# Side-chain choices for an antibody against a YopX domain protein

Our target was a YopX protein domain-containing protein from Eubacteriales, and its sequence here may represent a single domain. The site consisted mostly of loops, together with a few strand and helix residues.

Target sequence: MKFRAWDKSDRVMCKVAYLKLSEVQYMNVGYRKNINGKTIDENALLDENLSGTCVLMRYTGKHDMAGKEVYEGDVIENPGGIRMEIKYGLYDAYCPADRCNMDSVGFYAAGVGLPEMPIGCLEDYAVVVGNVWENPELLSKQN

The binder was an antibody Fv with this starting sequence: VH: QVQLVQSGAEVKKPGASVKVSCKAFGYTFTKHFIHWVRQAPGQGLEWVGWIYPKTGKKNYAQKFQGRVTMTRDTSISTAYMELSRLRSDDTAVYYCARFFSEDVPGFIWGQGTMVTVSS VL: DIQMTQSPSSVSASVGDRVTIACRASESVWNALNWYQQRPGKAPQLLIYAASSLLSGVPSRFSGSGSGTDFTLTINSLQPEDFATYYCQQQLYSPITFGGGTKLEIK

Backbone model:
């Protein structure tokens, strides 16, 4: 199980060193950032949305077409030119067999003005083009 | 300026193969899908498949599985589509295409390559 | 596969007319719908993307509307250079599919 952390104050993507759950289900994350050649160890308390002084993002367990590991917050582009953010949570998935939408929990892809979709085999179709923290403009340009 | 320049017209007999080239200009060739689309005379547009030049991964429309091969040569920024066991109904203009820009997902097209299959 | 149906298959109109072309998807494609113009002997050219976004450099007499399954291309005040065939295209789902085309002929 892998994570990455976005440090909100220094606006830098960081490697996670540890995670601890408290008795009251708060999460502490330890991560290391490198700012101007200086290494800083951080500890942050996160809420149930994995957010606090940093944002914690899950590794999907999958790679894109070029072998890049894919995380929450990554922006992917498919062969149809559609850009979507990788998210985790409850989403409304279309089921062609039942011709209806169903609630699902897991990793999904979401584009502006587009349906939420399961991510599937990302290594067969997806290219990571950035992420919403380092590249917030990527999704706003699709419209 | 993004531009796709295709090889010249081809005349083939049934049973032969044809290989169409598409040379890319004005962008980083390895970073963008190349699509192939054909149009028979007086007919509409039919998607053939795509190739991702960085890795050579590809996906073909089911109609063309087993007869089409898409390749590329990244050293000369060129994509290829080869169609084998040609039939008269493969007579068409073959286009390569890519997304217009990072922000505009519609296609920008090559000029087309006429392939005529006749006895 | 998503079937794209255009109507009419052809239309005759005069310079200055307003022309409307319909495109229907067999399943929702949301706003992932493009319009192309193809002049005789030429490759298609993008006019409209994301259902209603006009490509820079395309005359403002062209407009697109719709979402989901029903889409419309409108040409206000038809000009002689608009004589062409028009195609819709969905690109939300694989395989990418096109409408059958609408040939616009000037009387």
């Amino acid at each position: 199980m892998k994570f990455r952390a976005w440090d909100k104050s220094d606006r830098v993507m960081c490697k996670v060193a540890y995670l601890k759950l408290s008795e009251v289900q708060y999460m502490n994350v330890g991560y290391r950032k490198n700012i101007n050649g200086k290494t800083i160890d951080e500890n942050a308390l996160l809420d149930e949305n994995l957010s606090g002084t940093c944002v914690l993002m899950r590794y999907t367990g999958k790679h894109d077409m070029a072998g890049k590991e894919v995380y929450e917050g990554d922006v992917i582009e498919n062969p149809g030119g559609i850009r979507m953010e990788i998210k985790y949570g409850l989403y409304d998935a279309y089921c062609p067999a039942d011709r209806c939408n169903m609630d699902s929990v897991g990793f999904y892809a979401a584009g502006v003005g587009l349906p939420e979709m399961p991510i599937g085999c990302l290594e067969d179709y997806a290219v990571v083009v950035g992420n919403v923290w380092e590249n917030p403009e990527l999704l706003s340009k699709q419209n | 300026q993004v531009q796709l320049v295709q090889s010249g017209a081809e005349v083939k007999k049934p049973g032969a193969s044809v290989k169409v080239s598409c040379k890319a200009f004005g962008y980083t060739f390895t970073k963008h899908f190349i699509h192939w689309v054909r149009q028979a005379p007086g007919q509409g547009l039919e998607w053939v498949g795509w190739i991702y030049p960085k890795t050579g991964k590809k996906n073909y429309a089911q109609k063309f599985q087993g007869r089409v091969t898409m390749t590329r040569d990244t050293s000369i920024s060129t994509a290829y589509m080869e169609l084998s066991r040609l039939r008269s109904d493969d007579t068409a203009v073959y286009y390569c295409a890519r997304f217009f820009s990072e922000d505009v997902p519609g296609f920008i097209w090559g000029q087309g390559t006429m392939v005529t299959v006749s006895s | 596969d998503i079937q794209m149906t255009q109507s009419p298959s052809s239309v005759s109109a005069s310079v200055g007319d307003r022309v409307t072309i319909a495109c229907r998807a067999s399943e929702s494609v949301w706003n992932a719908l493009n319009w192309y113009q193809q002049r005789p002997g030429k490759a298609p050219q993008l006019l409209i993307y994301a259902a209603s976004s006009l490509l820079s450099g395309v005359p403002s007499r062209f407009s697109g509307s719709g979402s989901g399954t029903d889409f419309t291309l409108t040409i206000n005040s038809l000009q002689p250079e608009d004589f062409a065939t028009y195609y819709c295209q969905q690109q939300l789902y694989s395989p990418i599919t096109f409408g059958g085309g609408t040939k616009l002929e000037i009387k």

Residues are numbered sequentially along each chain, without an antibody numbering scheme. All structures and binding effects here were inferred by computation, not measured. Each trial was compared with the best design up to that point, which we will call the parent sequence.

## 1. Heavy Phe33 to His

We began in CDR-H1, with heavy Phe33 to His. The phenyl ring lay against target Met65, Asn78, Pro79 and Val127. This mutation was predicted to impair binding severely. The variant could not be placed reliably, so its contacts were unknown, but a smaller, more polar ring probably suited this largely nonpolar patch poorly.

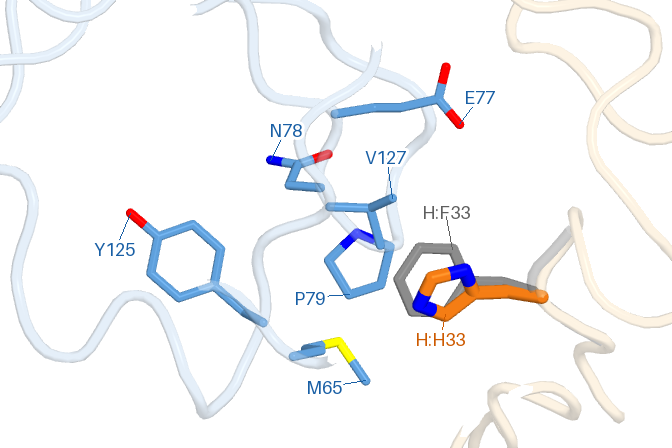
Heavy Phe33 (gray) to His (orange), overlaid on the parent's pose, with target residues including Met65, Pro79 and Val127 in blue. Only one of the repeated predictions is pictured each time, with dashes for its possible hydrogen bonds; only those that persist from model to model count as bonds in the text.

## 2. Heavy Phe33 to Glu

Heavy Phe33 to Glu exchanged the same ring, with its packing on target Met65 and Pro79, for an acid. The result was a far poorer predicted binder. No dependable pose emerged; burying a charge among nonpolar side chains would likely be costly.

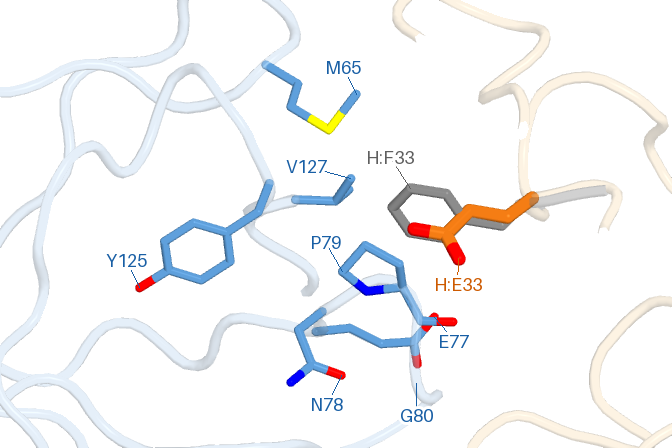
Heavy Phe33 to Glu, overlaid on the parent's pose near target Met65, Glu77 and Pro79.

## 3. Heavy Phe33 to Val

With heavy Phe33 to Val, the ring covering that patch became a small, branched hydrocarbon. This was predicted to impair binding greatly, and the binding geometry was again uncertain. Nonpolar character alone was apparently insufficient without the ring's reach and flat face.

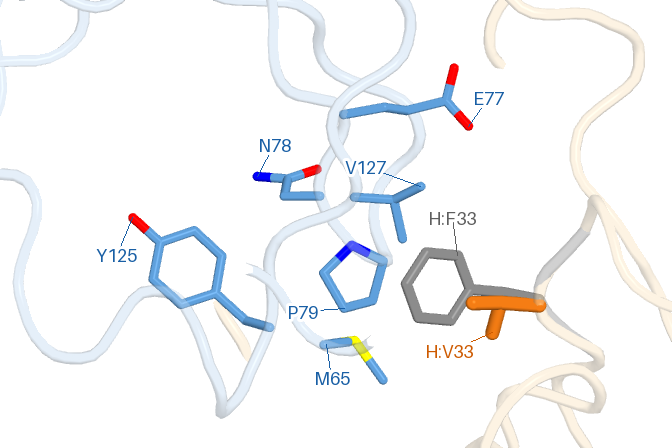
Heavy Phe33 to Val, superimposed on the parent's pose beside target Met65, Pro79 and Val127.

## 4. Heavy Phe33 to Thr

Heavy Phe33 to Thr offered a hydroxyl where the ring had met target Asn78 and its neighbors. It made a much poorer predicted binder, with no trustworthy placement. Together, these substitutions suggested a need for both size and hydrophobicity, and the parent sequence kept Phe.

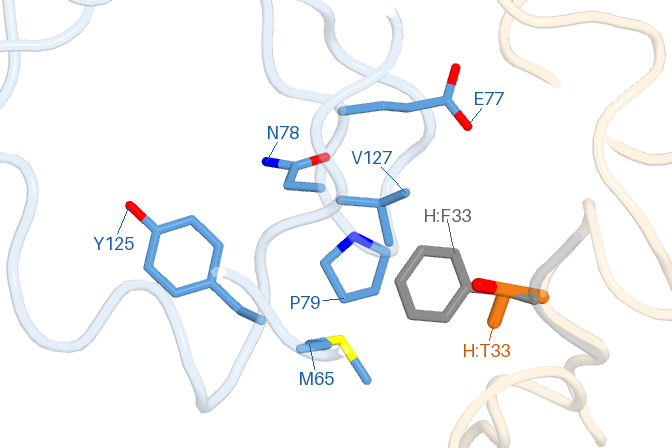
Heavy Phe33 to Thr, superimposed on the parent's pose beside target Met65, Asn78 and Pro79.

## 5. Heavy Asp103 to Ile

In CDR-H3, heavy Asp103 to Ile replaced an acid that rested against target Lys141. The mutation was predicted to impair binding and was dropped. The pose was too uncertain for contacts to explain why, though a purely nonpolar group may have been ill suited beside lysine.

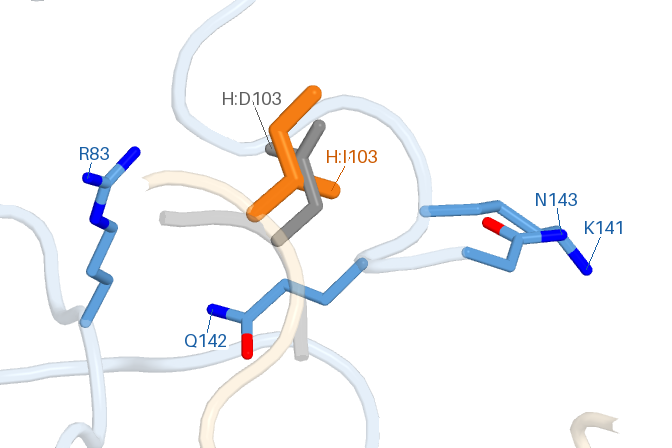
Heavy Asp103 to Ile, with target Arg83, Lys141, Gln142 and Asn143.

## 6. Heavy Glu102 to Ile

Next door came heavy Glu102 to Ile. The glutamate held target Arg83 through a salt bridge and a backbone hydrogen bond. Predicted binding was essentially unchanged, so the parent sequence stood. Isoleucine packed against target Arg83 and Leu138, while light Leu92 lost contact with target Pro115. New packing may have roughly repaid the lost interactions.

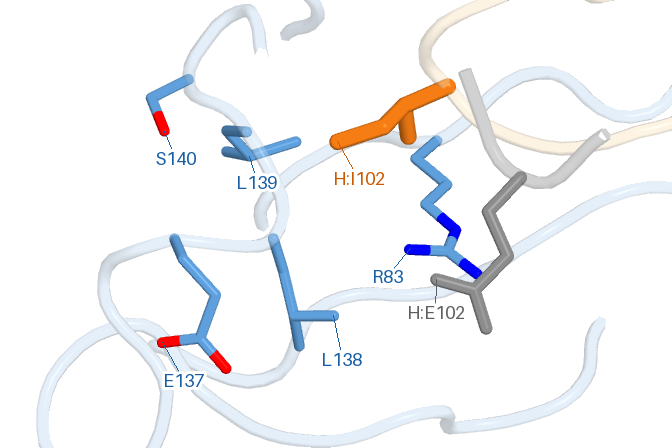
Heavy Glu102 to Ile, with the parent overlaid on the variant's pose near target Arg83 and Leu138.

## 7. Heavy Lys54 to Glu

Heavy Lys54 to Glu reversed a charge in CDR-H2, where lysine leaned on target Ala66. The variant was a better predicted binder and became the parent sequence. Glutamate only grazed that alanine, and light Leu92 lost its packing on target Pro115 and Met117. These contacts did not explain the gain, although longer-range electrostatics might have contributed.

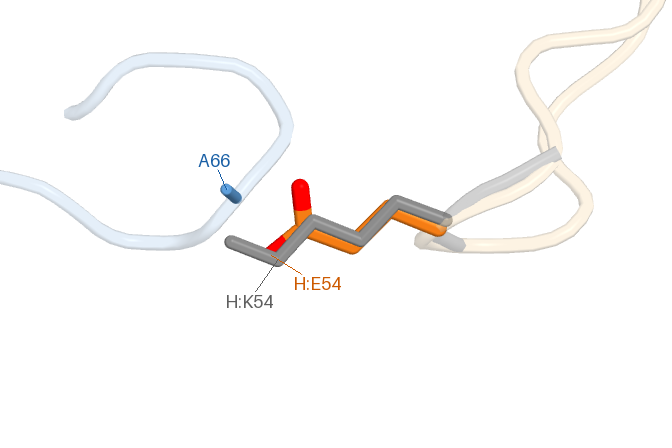
Heavy Lys54 to Glu, beside target Ala66.

## 8. Light Ser53 to His

Light Ser53 to His enlarged a CDR-L2 residue that had no persistent contact with the target. It was predicted to impair binding, and serine stayed. Histidine packed against target Asn143 and hydrogen-bonded to its backbone. That residue ended the target chain, so restraining a flexible tail may have cost more than the contact returned.

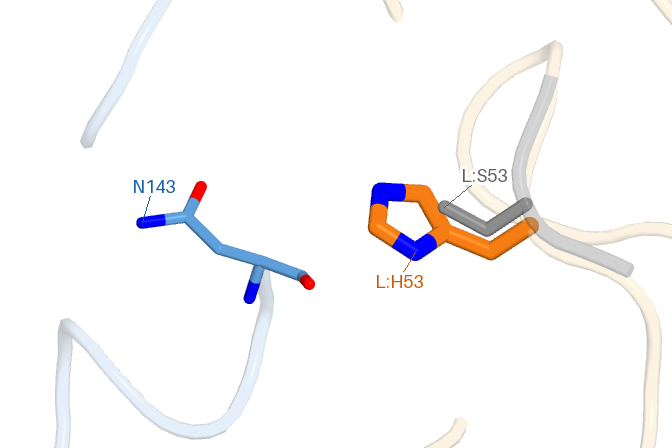
Light Ser53 to His, beside target Asn143.

## 9. Heavy Phe99 to Lys

Back in CDR-H3, heavy Phe99 to Lys replaced a ring lying across target Pro79, Gly80 and Gly81. This mutation was predicted to improve binding greatly, and it joined heavy Glu54 in the parent sequence.

Lysine packed against target Glu77 and Gly81, forming a salt bridge with the first and a hydrogen bond to the backbone of the second. Elsewhere, light Ala32 met target Ile82, and light Leu92 gained a backbone hydrogen bond to target Asn78. The amine probably satisfied polar partners that a phenyl ring could not, outweighing repulsion from nearby target Arg83.

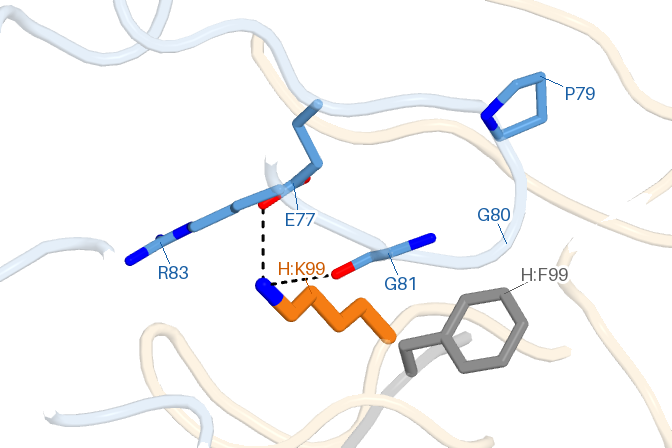
Heavy Phe99 to Lys, with target Glu77, Pro79, Gly80, Gly81 and Arg83.

## 10. Light Gln91 to Asp

Light Gln91 to Asp took us to CDR-L3, where glutamine touched target Gly80 and Ile82 and hydrogen-bonded to the glycine's backbone. The variant was neither a better nor a poorer predicted binder, and was not kept.

Aspartate retained the packing without the hydrogen bond. The salt bridge from heavy Asp103 to target Lys141 also disappeared, as did the contacts of light Trp30 with target Gly113 and light Ala32 with target Ile82. Perhaps a shorter side chain fitted well enough to offset those losses.

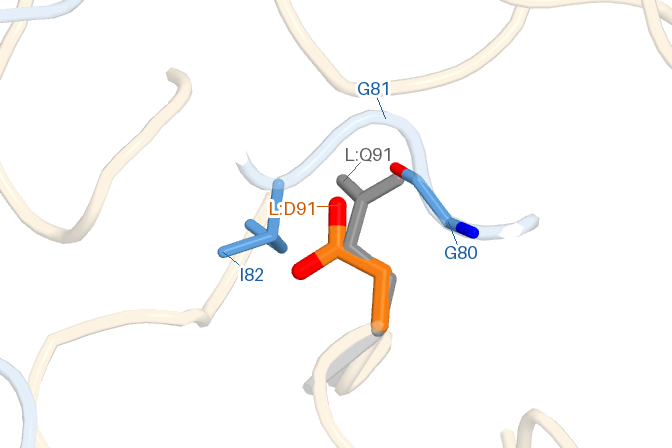
Light Gln91 to Asp, with target Gly80, Gly81 and Ile82.

## 11. Heavy Asp103 to His

Heavy Asp103 to His removed an acid that by now formed salt bridges with target Arg83 and Lys141. Predicted binding stayed about level, and aspartate remained. Histidine settled against target Leu138, while light Trp30 and Ala32 lost their respective contacts with target Gly113 and Ile82. Considering the earlier isoleucine variant, polarity may have mattered more here than negative charge.

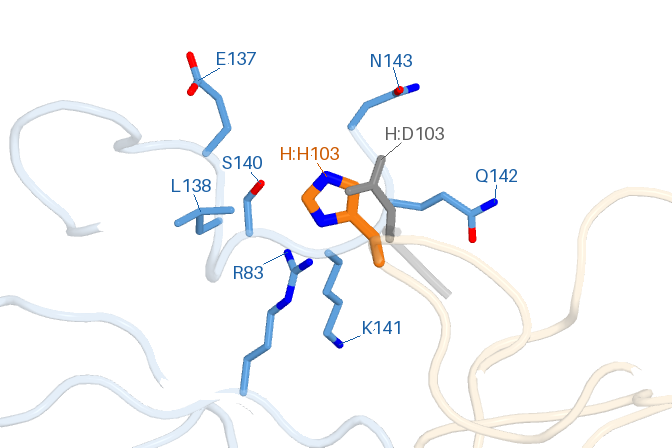
Heavy Asp103 to His, with target Arg83, Leu138 and Lys141.

## 12. Heavy Trp50 to Pro

In CDR-H2, heavy Trp50 to Pro replaced an indole spanning target Met65 and Pro79. A poorer predicted binder resulted, so tryptophan stayed.

Proline reached only target Pro79. Heavy Tyr52 and Thr55 gained contacts with target Ala66, and the threonine hydrogen-bonded to the backbone of target Met65. However, heavy Asp103 lost its bridge to target Lys141, and light Leu92 left target Leu114. The added contacts apparently could not replace the broad ring, and proline may also have strained the backbone.

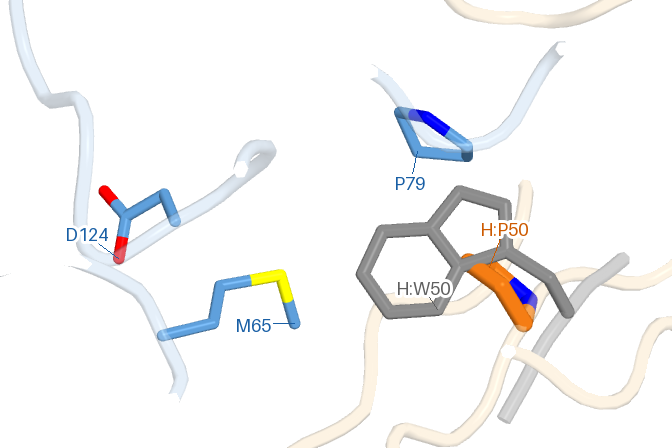
Heavy Trp50 to Pro, with target Met65, Pro79 and Asp124.

## 13. Heavy Tyr52 to Phe

Heavy Tyr52 to Phe removed the hydroxyl from a CDR-H2 ring resting on target Met65 and Val127. This made little difference to predicted binding, and the parent sequence kept Tyr. Phenylalanine preserved both contacts, suggesting that the ring did the work. Heavy Asp103 lost both salt bridges and light Trp30 lost target Gly113, with no evident net cost.

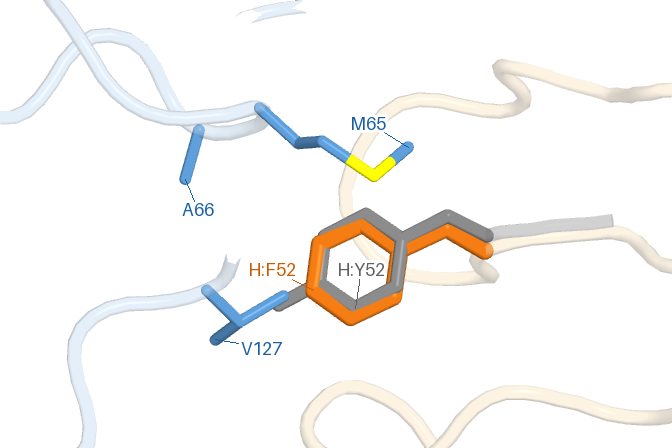
Heavy Tyr52 to Phe, with target Met65, Ala66 and Val127.

## 14. Light Gln91 to Asn

Light Gln91 to Asn shortened the side chain that touched target Ile82 and hydrogen-bonded to the backbone of target Gly80. The mutation was predicted to improve binding and was carried forward.

Asparagine kept that bond and packed on both residues. Light Leu92 gained contact with target Ile82 as light Ala32 lost it, and heavy Asp103 lost its bridge to target Lys141. Since the similarly sized aspartate had brought no gain, the benefit likely came from combining a shorter reach with a neutral hydrogen-bond donor.

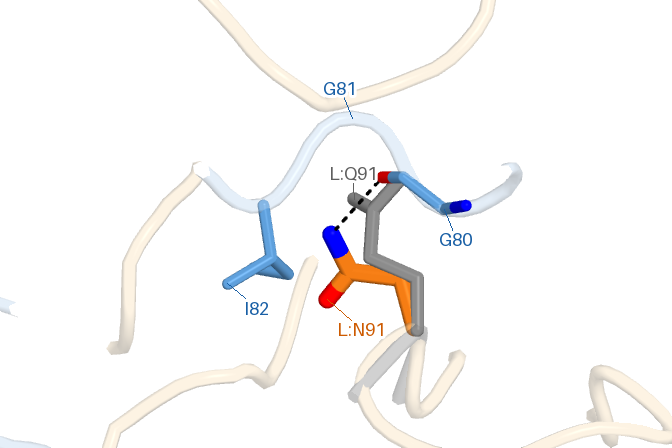
Light Gln91 to Asn, with target Gly80, Gly81 and Ile82.

## What the predictions favored

The best design carried heavy Lys54 to Glu, heavy Phe99 to Lys and light Gln91 to Asn. It was a far better predicted binder than the start, with a confidently modelled interface.

Final sequence: VH: QVQLVQSGAEVKKPGASVKVSCKAFGYTFTKHFIHWVRQAPGQGLEWVGWIYPETGKKNYAQKFQGRVTMTRDTSISTAYMELSRLRSDDTAVYYCARKFSEDVPGFIWGQGTMVTVSS VL: DIQMTQSPSSVSASVGDRVTIACRASESVWNALNWYQQRPGKAPQLLIYAASSLLSGVPSRFSGSGSGTDFTLTINSLQPEDFATYYCQQNLYSPITFGGGTKLEIK

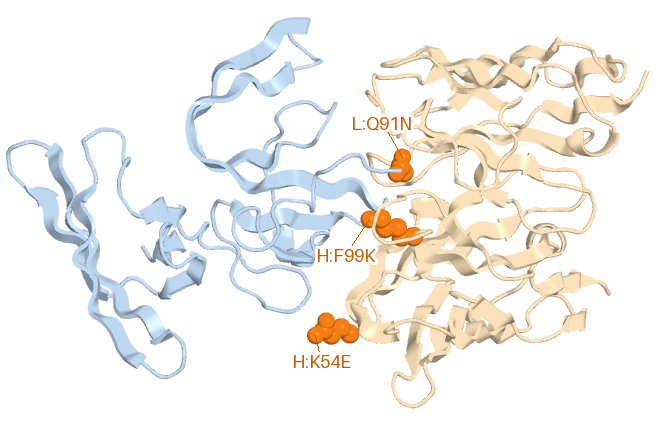
The whole final complex, with the target pale blue, the binder pale orange and the side chains that differ from the start as orange spheres.

So what did this target want? The predictions favored aromatic cover over target Met65, Pro79 and Val127: Phe at heavy 33, Trp at heavy 50, and Tyr or Phe at heavy 52. Beside that patch, they favored hydrogen bonds to the target backbone, from heavy His35 to Pro79, light Asn91 to Gly80 and heavy Lys99 to Gly81, with the lysine also pairing with target Glu77. Light Trp30 and Leu92, never varied, added packing around target Leu114.

Elsewhere, Glu was preferred to Lys at heavy 54, while heavy 102 tolerated Ile and heavy 103 tolerated His. The predictions argued against small or polar residues at heavy 33, Pro at heavy 50, Ile at heavy 103, and a His at light 53 reaching for the target's tail.